# Mutating a minibinder against Spc25

The target was kinetochore protein Spc25 from the montium subgroup: MTQKDINVVLLNYHNRLQRMYDKQNSMELRERRLTKEVSKIQDNFMAIKEACMEQQRDCKVQKVLRQRRHEMEERVAFEKLLAEELEDTRQRNLSMSEQLKQQRSQKRQISNELMDCIHTLKETTGIYLKQEALPARVQGVVARTGTNCDQWIPFDLGATDTEGFESLFQTLQNANVDVEKWRQLVSLAADFSTTESRSSTTPRKDDAKCIPIIEIDLTSPPNQV

The starting design was a 63-residue minibinder: MDKIELVKMMIIIIVFLLIYLEYLYANGLISEEEYNKYAKILEERLKKLEKELIEEIEKEKKS

Folding the sequences together gives this model.
């Protein structure tokens, strides 16, 4: 082997080695670029993921807050409705209580006037009406003054037996009739008529004060639908 | 006692008073002027009681 042959081999070896270094450097640069790009992509992916999770969290909170506000508004509206119904019920109860009080007063007044008429009829004619038999039967006794003793003549008449009523008065003695007390009885009937004018002659007088009475449905059925 | 029964009792009493009024006039115990005056008062009361009775019956039917 000559020195020239050794030099050619060394040159070929150096050239091959240089191509290997160039290829290796190229591959290292490519690997660093790819590693850097992958790292950038990973960083971008993580940043996007964190932003999405933050946005999703804020959206859920806003949905919950909107739902709670809506629920609160519905509750407030429902409480208003209940308060109105309670007030309406209270007003109906007050009107019903006033109607009942008025009805009891009217019944007491009629009862007192009835008792006054029965008492006065007894005093003017001697006719004792049995109130317990009314209105089904007109029962009682007529007290007459006889020559030696009082007479008590029983009667029992139908409520519509006006001929029986006429016959009853025919049994009266003129001396037993007290015309002045009869005038008092008719004056009582006139006061009776005056008492009734409040309801009949003044067309309800409800227009200012008693308006809610007409709207009070005492039957208040739950099935009005 | 309910109101319908009380009104019925009052109607009967008013009819009794009207017949008594006729008896008084027939026996010369009151004048024709007094008869006409009091007959008008009692008849007006009777009409009101009859109306009230009808109204109470209809009110009971509705309830």
């Amino acid at each position: 082997m000559t020195q020239k042959d050794i030099n050619v081999v060394l040159l070929n070896y150096h050239n091959r080695l240089q191509r290997m270094y160039d290829k290796q450097n190229s591959m290292e640069l490519r690997e660093r670029r790819l590693t850097k790009e992958v790292s950038k992509i990973q960083d971008n992916f993580m940043a996007i993921k964190e932003a999405c999770m933050e946005q999703q969290r804020d959206c859920k909170v806003q949905k919950v807050l909107r739902q709670r506000r809506h629920e609160m508004e519905e509750r407030v509206a429902f409480e208003k409705l209940l308060a109105e119904e309670l007030e309406d019920t209270r007003q109906r109860n007050l009107s019903m209580s006033e109607q009942l009080k008025q009805q009891r007063s009217q019944k007491r007044q009629i009862s007192n006037e009835l008792m006054d008429c029965i008492h006065t009829l007894k005093e003017t004619t001697g006719i004792y009406l049995k109130q317990e038999a009314l209105p089904a039967r007109v029962q009682g006794v007529v007290a007459r003054t006889g020559t030696n003793c009082d007479q008590w003549i029983p009667f029992d008449l139908g409520a519509t037996d006006t001929e029986g009523f006429e016959s009853l008065f025919q049994t009266l003695q003129n001396a037993n009739v007290d015309v002045e007390k009869w005038r008092q009885l008719v004056s009582l009937a006139a006061d009776f008529s005056t008492t009734e004018s409040r309801s009949s002659t003044t067309p309800r007088k409800d227009d200012a004060k008693c308006i809610p009475i007409i709207e009070i449905d005492l039957t208040s059925p739950p099935n009005q639908v | 006692m309910d109101k319908i029964e009380l009104v019925k009792m009052m109607i009967i009493i008013i009819v009794f008073l009207l017949i008594y009024l006729e008896y008084l006039y027939a026996n010369g115990l009151i004048s024709e002027e007094e008869y006409n005056k009091y007959a008008k008062i009692l008849e007006e009361r009777l009409k009101k009681l009859e109306k009230e009775l009808i109204e109470e019956i209809e009110k009971e039917k509705k309830s």

The site was a largely hydrophobic, mostly helical surface that included target Leu114, Leu121, Phe165, Phe169 and Trp182, with Pro135 and Phe192 in loops. The binder's first helix made most of the contacts, and its second lay along target residues from Trp182 to Glu196. All structures and changes in binding described here were predicted, not measured.

## R45L

R45L, in the binder's second helix, ranked far lower than the starting design, the first incumbent. Arg45 had rested against target Phe192, and with leucine the binder could not be placed reliably. This hinted that the position needed length or polarity despite its aromatic neighbour.

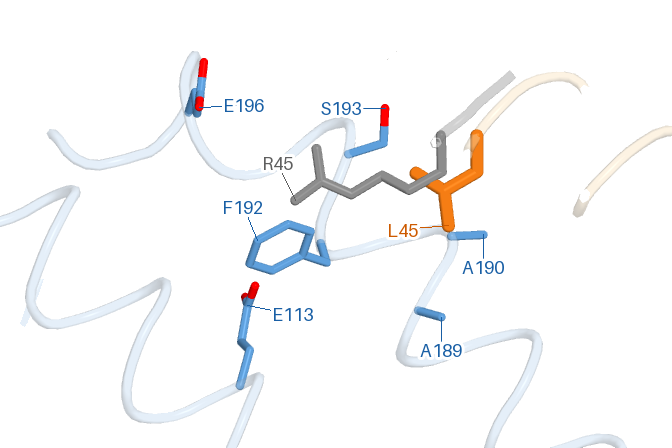
R45L near target Ala190, Phe192 and Ser193, with the old side chain gray, the new one orange and target residues blue. Here and below, any dashes link polar atoms that lie close in one sampled model; the description keeps to bonds found in a majority of the models.

## I19Y

I19Y was predicted to be harmless but brought no gain, so it was dropped. Tyrosine met the same target residues from the first helix as isoleucine had: Thr162, Phe165, Glu166 and Phe169. The binder moved, apparently accommodating the ring.

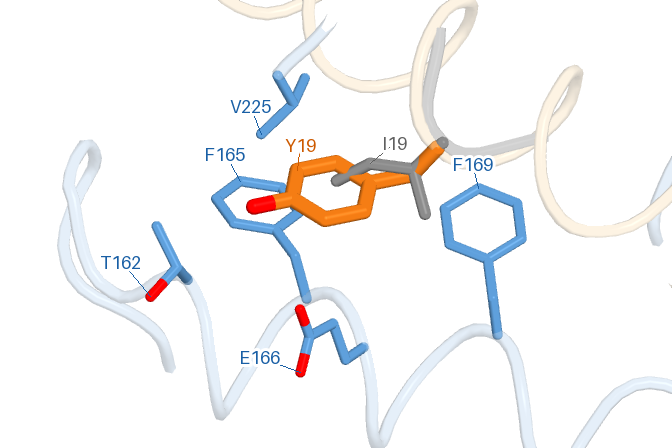
I19Y beside target Thr162, Phe165, Glu166 and Phe169, with the old binder overlaid on the new pose.

## K8F

Predicted affinity decreased with K8F. In the first helix, Lys8 had touched target Pro135, whereas the variant had no dependable binding arrangement. A flexible, charged side chain may have suited this loop better than a hydrophobic ring.

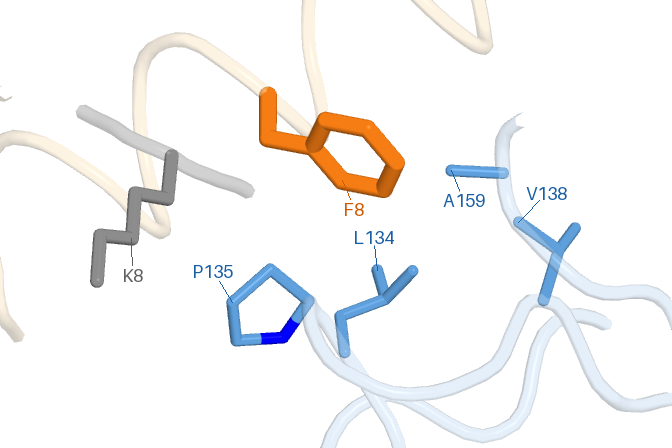
K8F near target Leu134, Pro135 and Val138.

## M10Q

M10Q, in the first helix, ranked far higher and became the incumbent. Glutamine kept methionine's contacts with target Leu114 and Phe192, reached Ile110 and hydrogen-bonded to the backbone of Ser193. The binder resettled, bringing its Ile12 against target Val138 and its Ile13 against target Phe192, while its Glu52 left the like-charged target Glu196. The amide probably helped by anchoring the target loop through a bond that methionine could not supply.

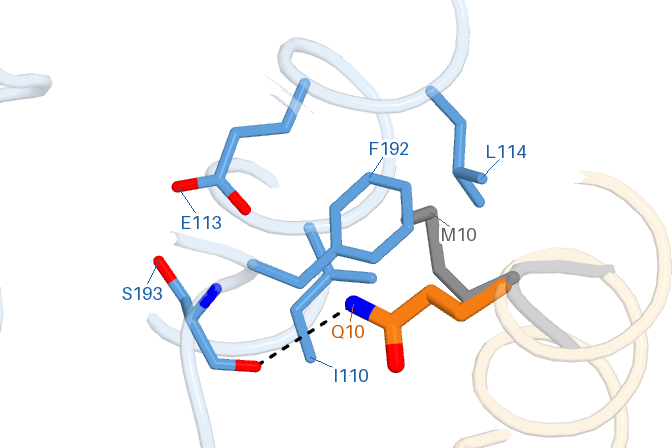
M10Q among target Ile110, Leu114, Phe192 and Ser193, with the old binder overlaid on the new pose.

## L24F

Added to M10Q, L24F was predicted to be very harmful. Leu24, late in the first helix, had leaned on target Trp182, and phenylalanine left the binder's placement uncertain. The rigid ring may have been too bulky there.

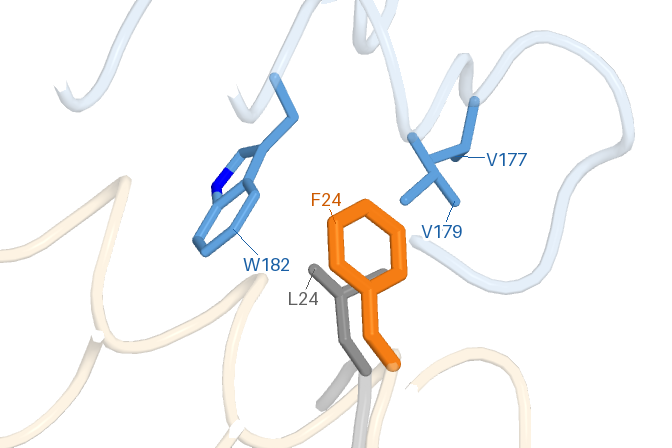
L24F near target Val177, Val179 and Trp182.

## I41W

I41W caused a large decrease in predicted affinity. From the second helix, isoleucine had grazed target Val186 and Ala190, while tryptophan only brushed Val186. Binder Arg45 also lost target Ala190, suggesting that the extra bulk disturbed the helix's fit.

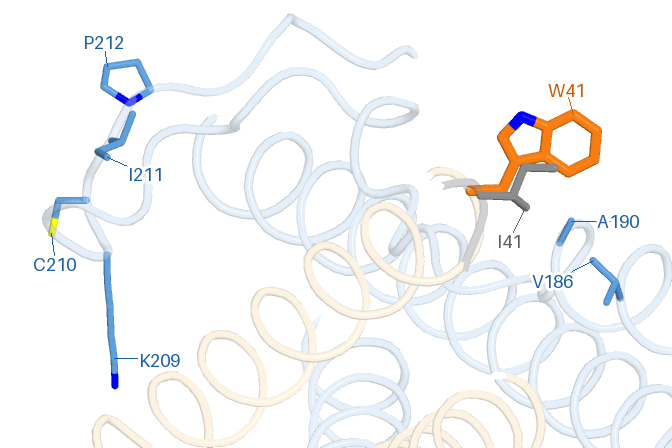
I41W near target Val186 and Ala190.

## K59Q

K59Q ranked about level with the incumbent and was not kept. Near the binder's C-terminus, faint contacts with target Arg16 and Glu196 gave way to an equally faint one with Arg198. The lysine's charge seemed to matter little.

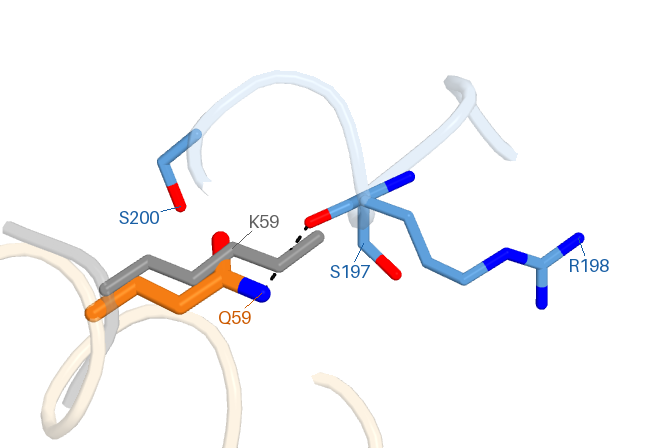
K59Q near target Ser197, Arg198 and Ser200, with the old binder overlaid on the new pose.

## K8V

The K8V variant ranked far lower. Lys8 had lain against target Leu10 and Pro135 in the incumbent, and valine yielded no trustworthy model of the complex. With both a large and a small hydrophobic replacement disfavored, lysine's charge or flexibility seemed important.

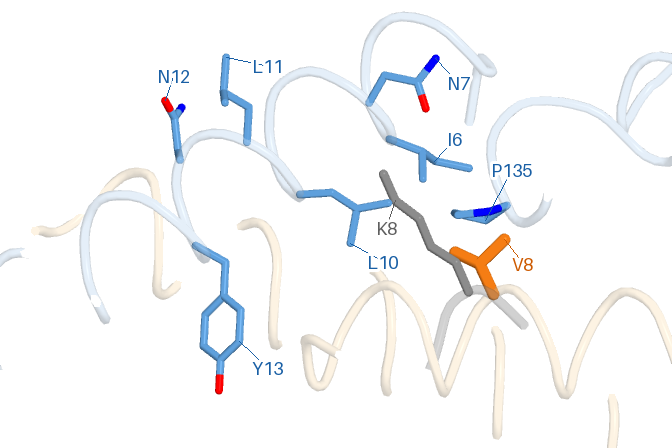
K8V near target Leu10 and Pro135.

## Q10V

With Q10V, predicted affinity decreased sharply. Valine retained target Phe192 but lost Ile110, Leu114 and the hydrogen bond to Ser193, and the binder changed position. Since glutamine outranked both long, nonpolar methionine and short valine, it probably offered a useful combination of reach and polarity.

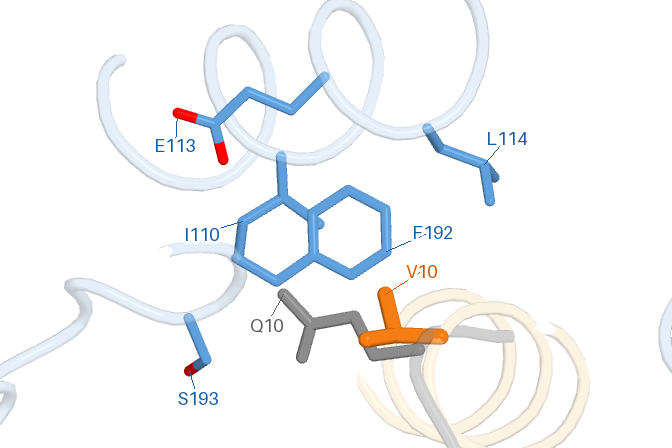
Q10V among target Ile110, Leu114, Phe192 and Ser193.

## L6I

L6I, early in the first helix, was predicted to be harmful. Leucine had contacted target Lys107, Ile110 and Ser111, but isoleucine kept only Ile110. The binder moved, and its Gln10 lost target Ile110 and Leu114. Because leucine and isoleucine are isomers, branching nearer the backbone was the likely problem.

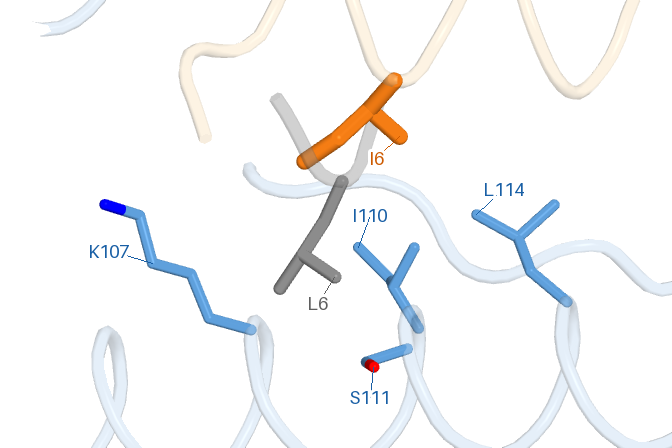
L6I beside target Lys107, Ile110 and Ser111.

## R45E

R45E ranked lower than the incumbent. Arginine had touched target Ala190 and Phe192 and hydrogen-bonded to the latter's backbone. The repositioned variant added hydrogen bonds to target Ser193 but gave up the packing against Phe192. Together with R45L, this suggested that arginine's long stem and positive tip served better than hydrophobicity or hydrogen bonding alone.

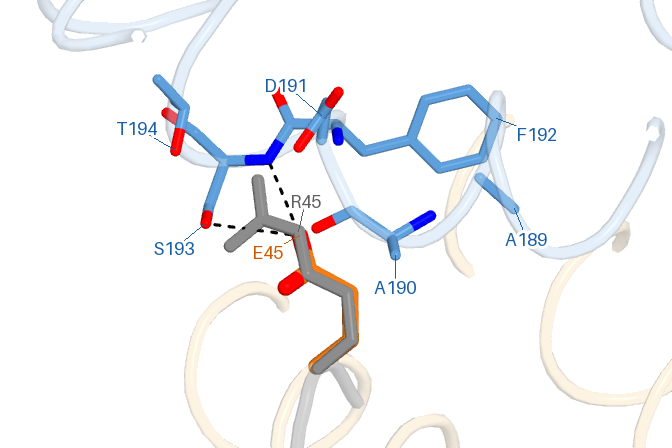
R45E beside target Ala190, Phe192 and Ser193.

## F16Y

F16Y greatly decreased predicted affinity. Midway along the first helix, Phe16 had nestled among target Leu121, Leu129, Val138, Phe165, Leu168 and Phe169. In a rearranged complex, tyrosine hydrogen-bonded to the backbone of target Ile127 but kept only Leu121 and Leu129 from that group. The hydrophobic pocket apparently could not accept a hydroxyl.

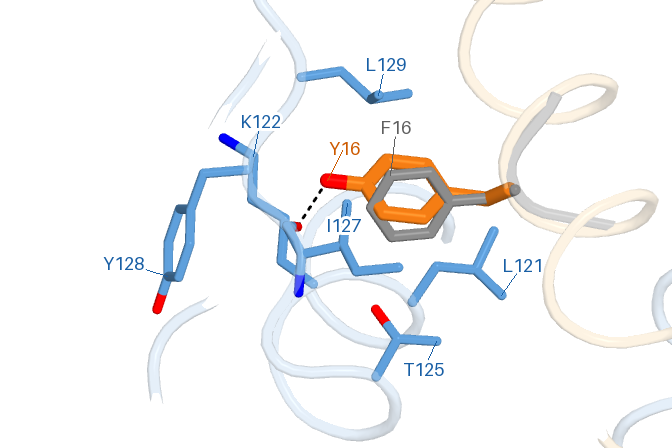
F16Y among target Leu121, Lys122, Ile127 and Leu129, with the old binder overlaid on the new pose.

## K40A

K40A left predicted affinity essentially unchanged, and the incumbent stayed. Neither lysine nor alanine engaged the target consistently from this second-helix position, which probably explained the tolerance.

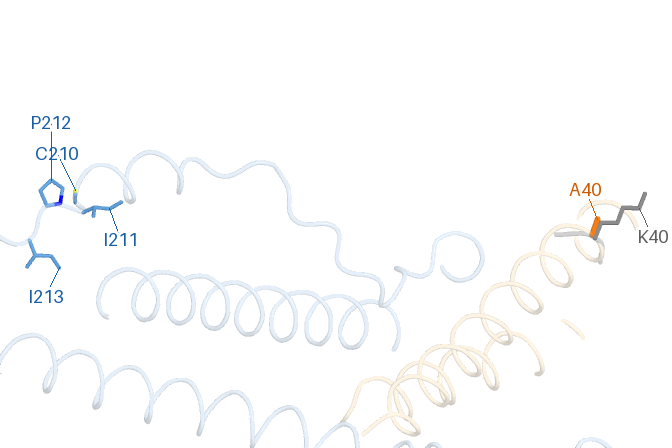
K40A with target Cys210, Ile211, Pro212 and Ile213.

## K47V

K47V was predicted to be harmless, though it was not carried forward. This second-helix residue had no lasting target partner before or after the mutation.

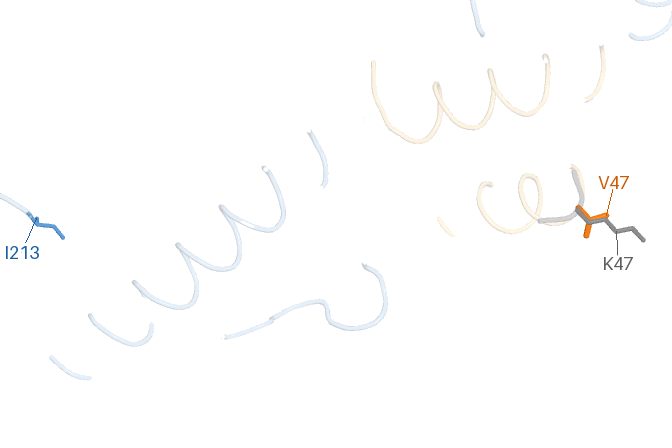
K47V with target Ile213.

## Y20I

Y20I, in the first helix, ranked far below the incumbent. Tyrosine had hydrogen-bonded to the side chain and backbone of target Thr124 while contacting Thr125, Phe169, Val177 and Trp182. Isoleucine kept only target Thr125 and Trp182 as the binder shifted. Both ring and hydroxyl plausibly mattered, although this mutation removed them together.

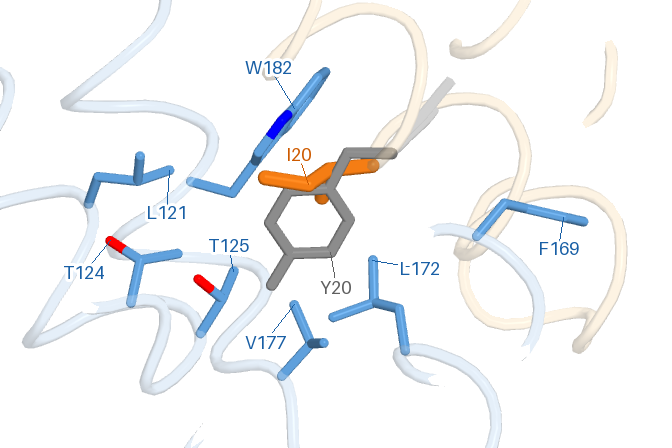
Y20I among target Thr124, Thr125, Phe169, Val177 and Trp182.

## L17N

Predicted affinity increased with L17N, which joined M10Q in the new incumbent. From the first helix, leucine had contacted target Leu185 and Val186, and asparagine retained only Leu185. Elsewhere, binder Tyr20 reached target Leu172 and binder Asn27 hydrogen-bonded to target Asn174. The local contacts did not explain the gain, which may have come from these more distant adjustments.

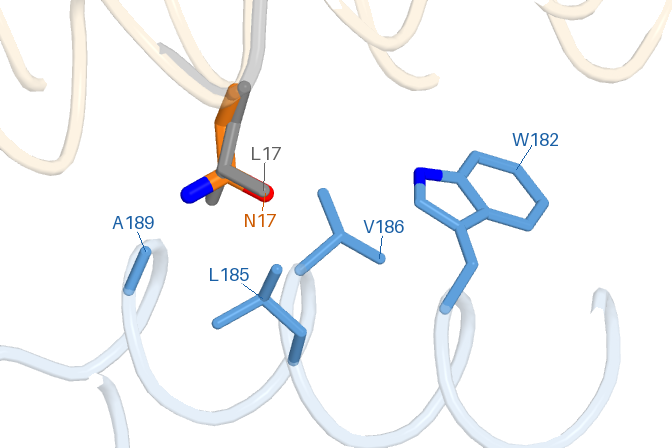
L17N near target Trp182, Leu185, Val186 and Ala189.

## Y23F

Y23F ranked about the same as the new incumbent and was not adopted. At this first-helix position, phenylalanine kept tyrosine's contact with target Leu172, lost the hydrogen bond to Asn174 and gained Val177. The added hydrophobic contact may have offset the missing hydroxyl.

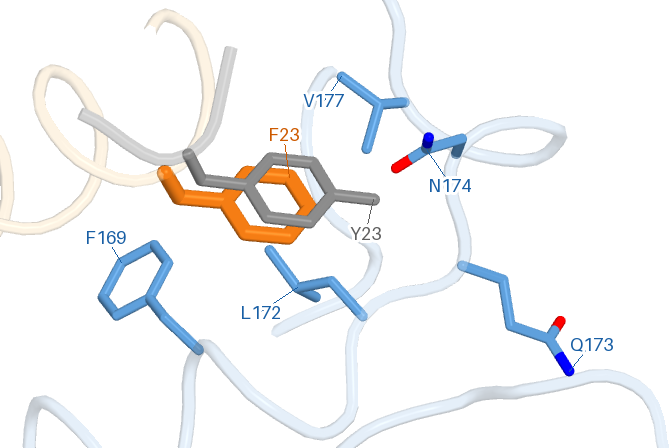
Y23F beside target Leu172, Asn174 and Val177.

## The final design: M10Q and L17N

The best design carried M10Q and L17N, ranked far higher than the start and had a confidently predicted interface.

Its sequence was: MDKIELVKMQIIIIVFNLIYLEYLYANGLISEEEYNKYAKILEERLKKLEKELIEEIEKEKKS

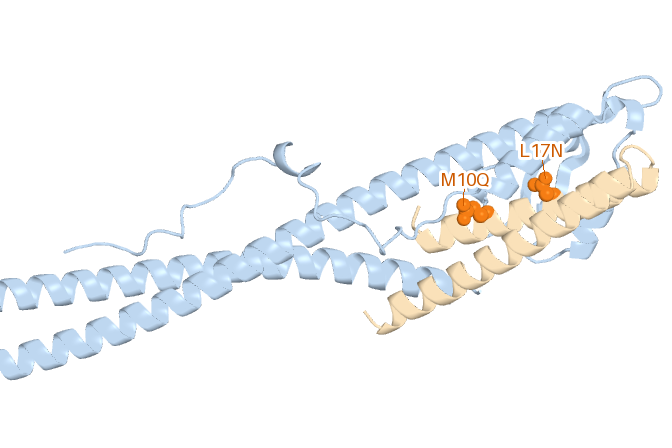
The final complex, with the target pale blue, the binder pale orange and the M10Q and L17N side chains as orange spheres.

## What Spc25 wanted from a binder

The predictions favored a mostly hydrophobic first helix with well-placed polar groups. At its centre, binder Phe16 supplied a nonpolar ring for the pocket around target Leu129 and Phe165, and binder Tyr20 combined broad packing with hydrogen bonds to target Thr124. Binder position 10 did best with glutamine, which reached the backbone of target Ser193. Position 17 favored asparagine over leucine, for less clear reasons.

Around that core, the predictions preferred leucine at binder positions 6 and 24, lysine at 8 and arginine at 45. They disfavored extra bulk at 24 and 41, β-branching at 6, 10 and 20, a hydroxyl at 16, hydrophobic replacements at 8 and 45, and charge reversal at 45. Binder positions 19, 23, 40, 47 and 59 each tolerated the one mutation tried, without a predicted gain.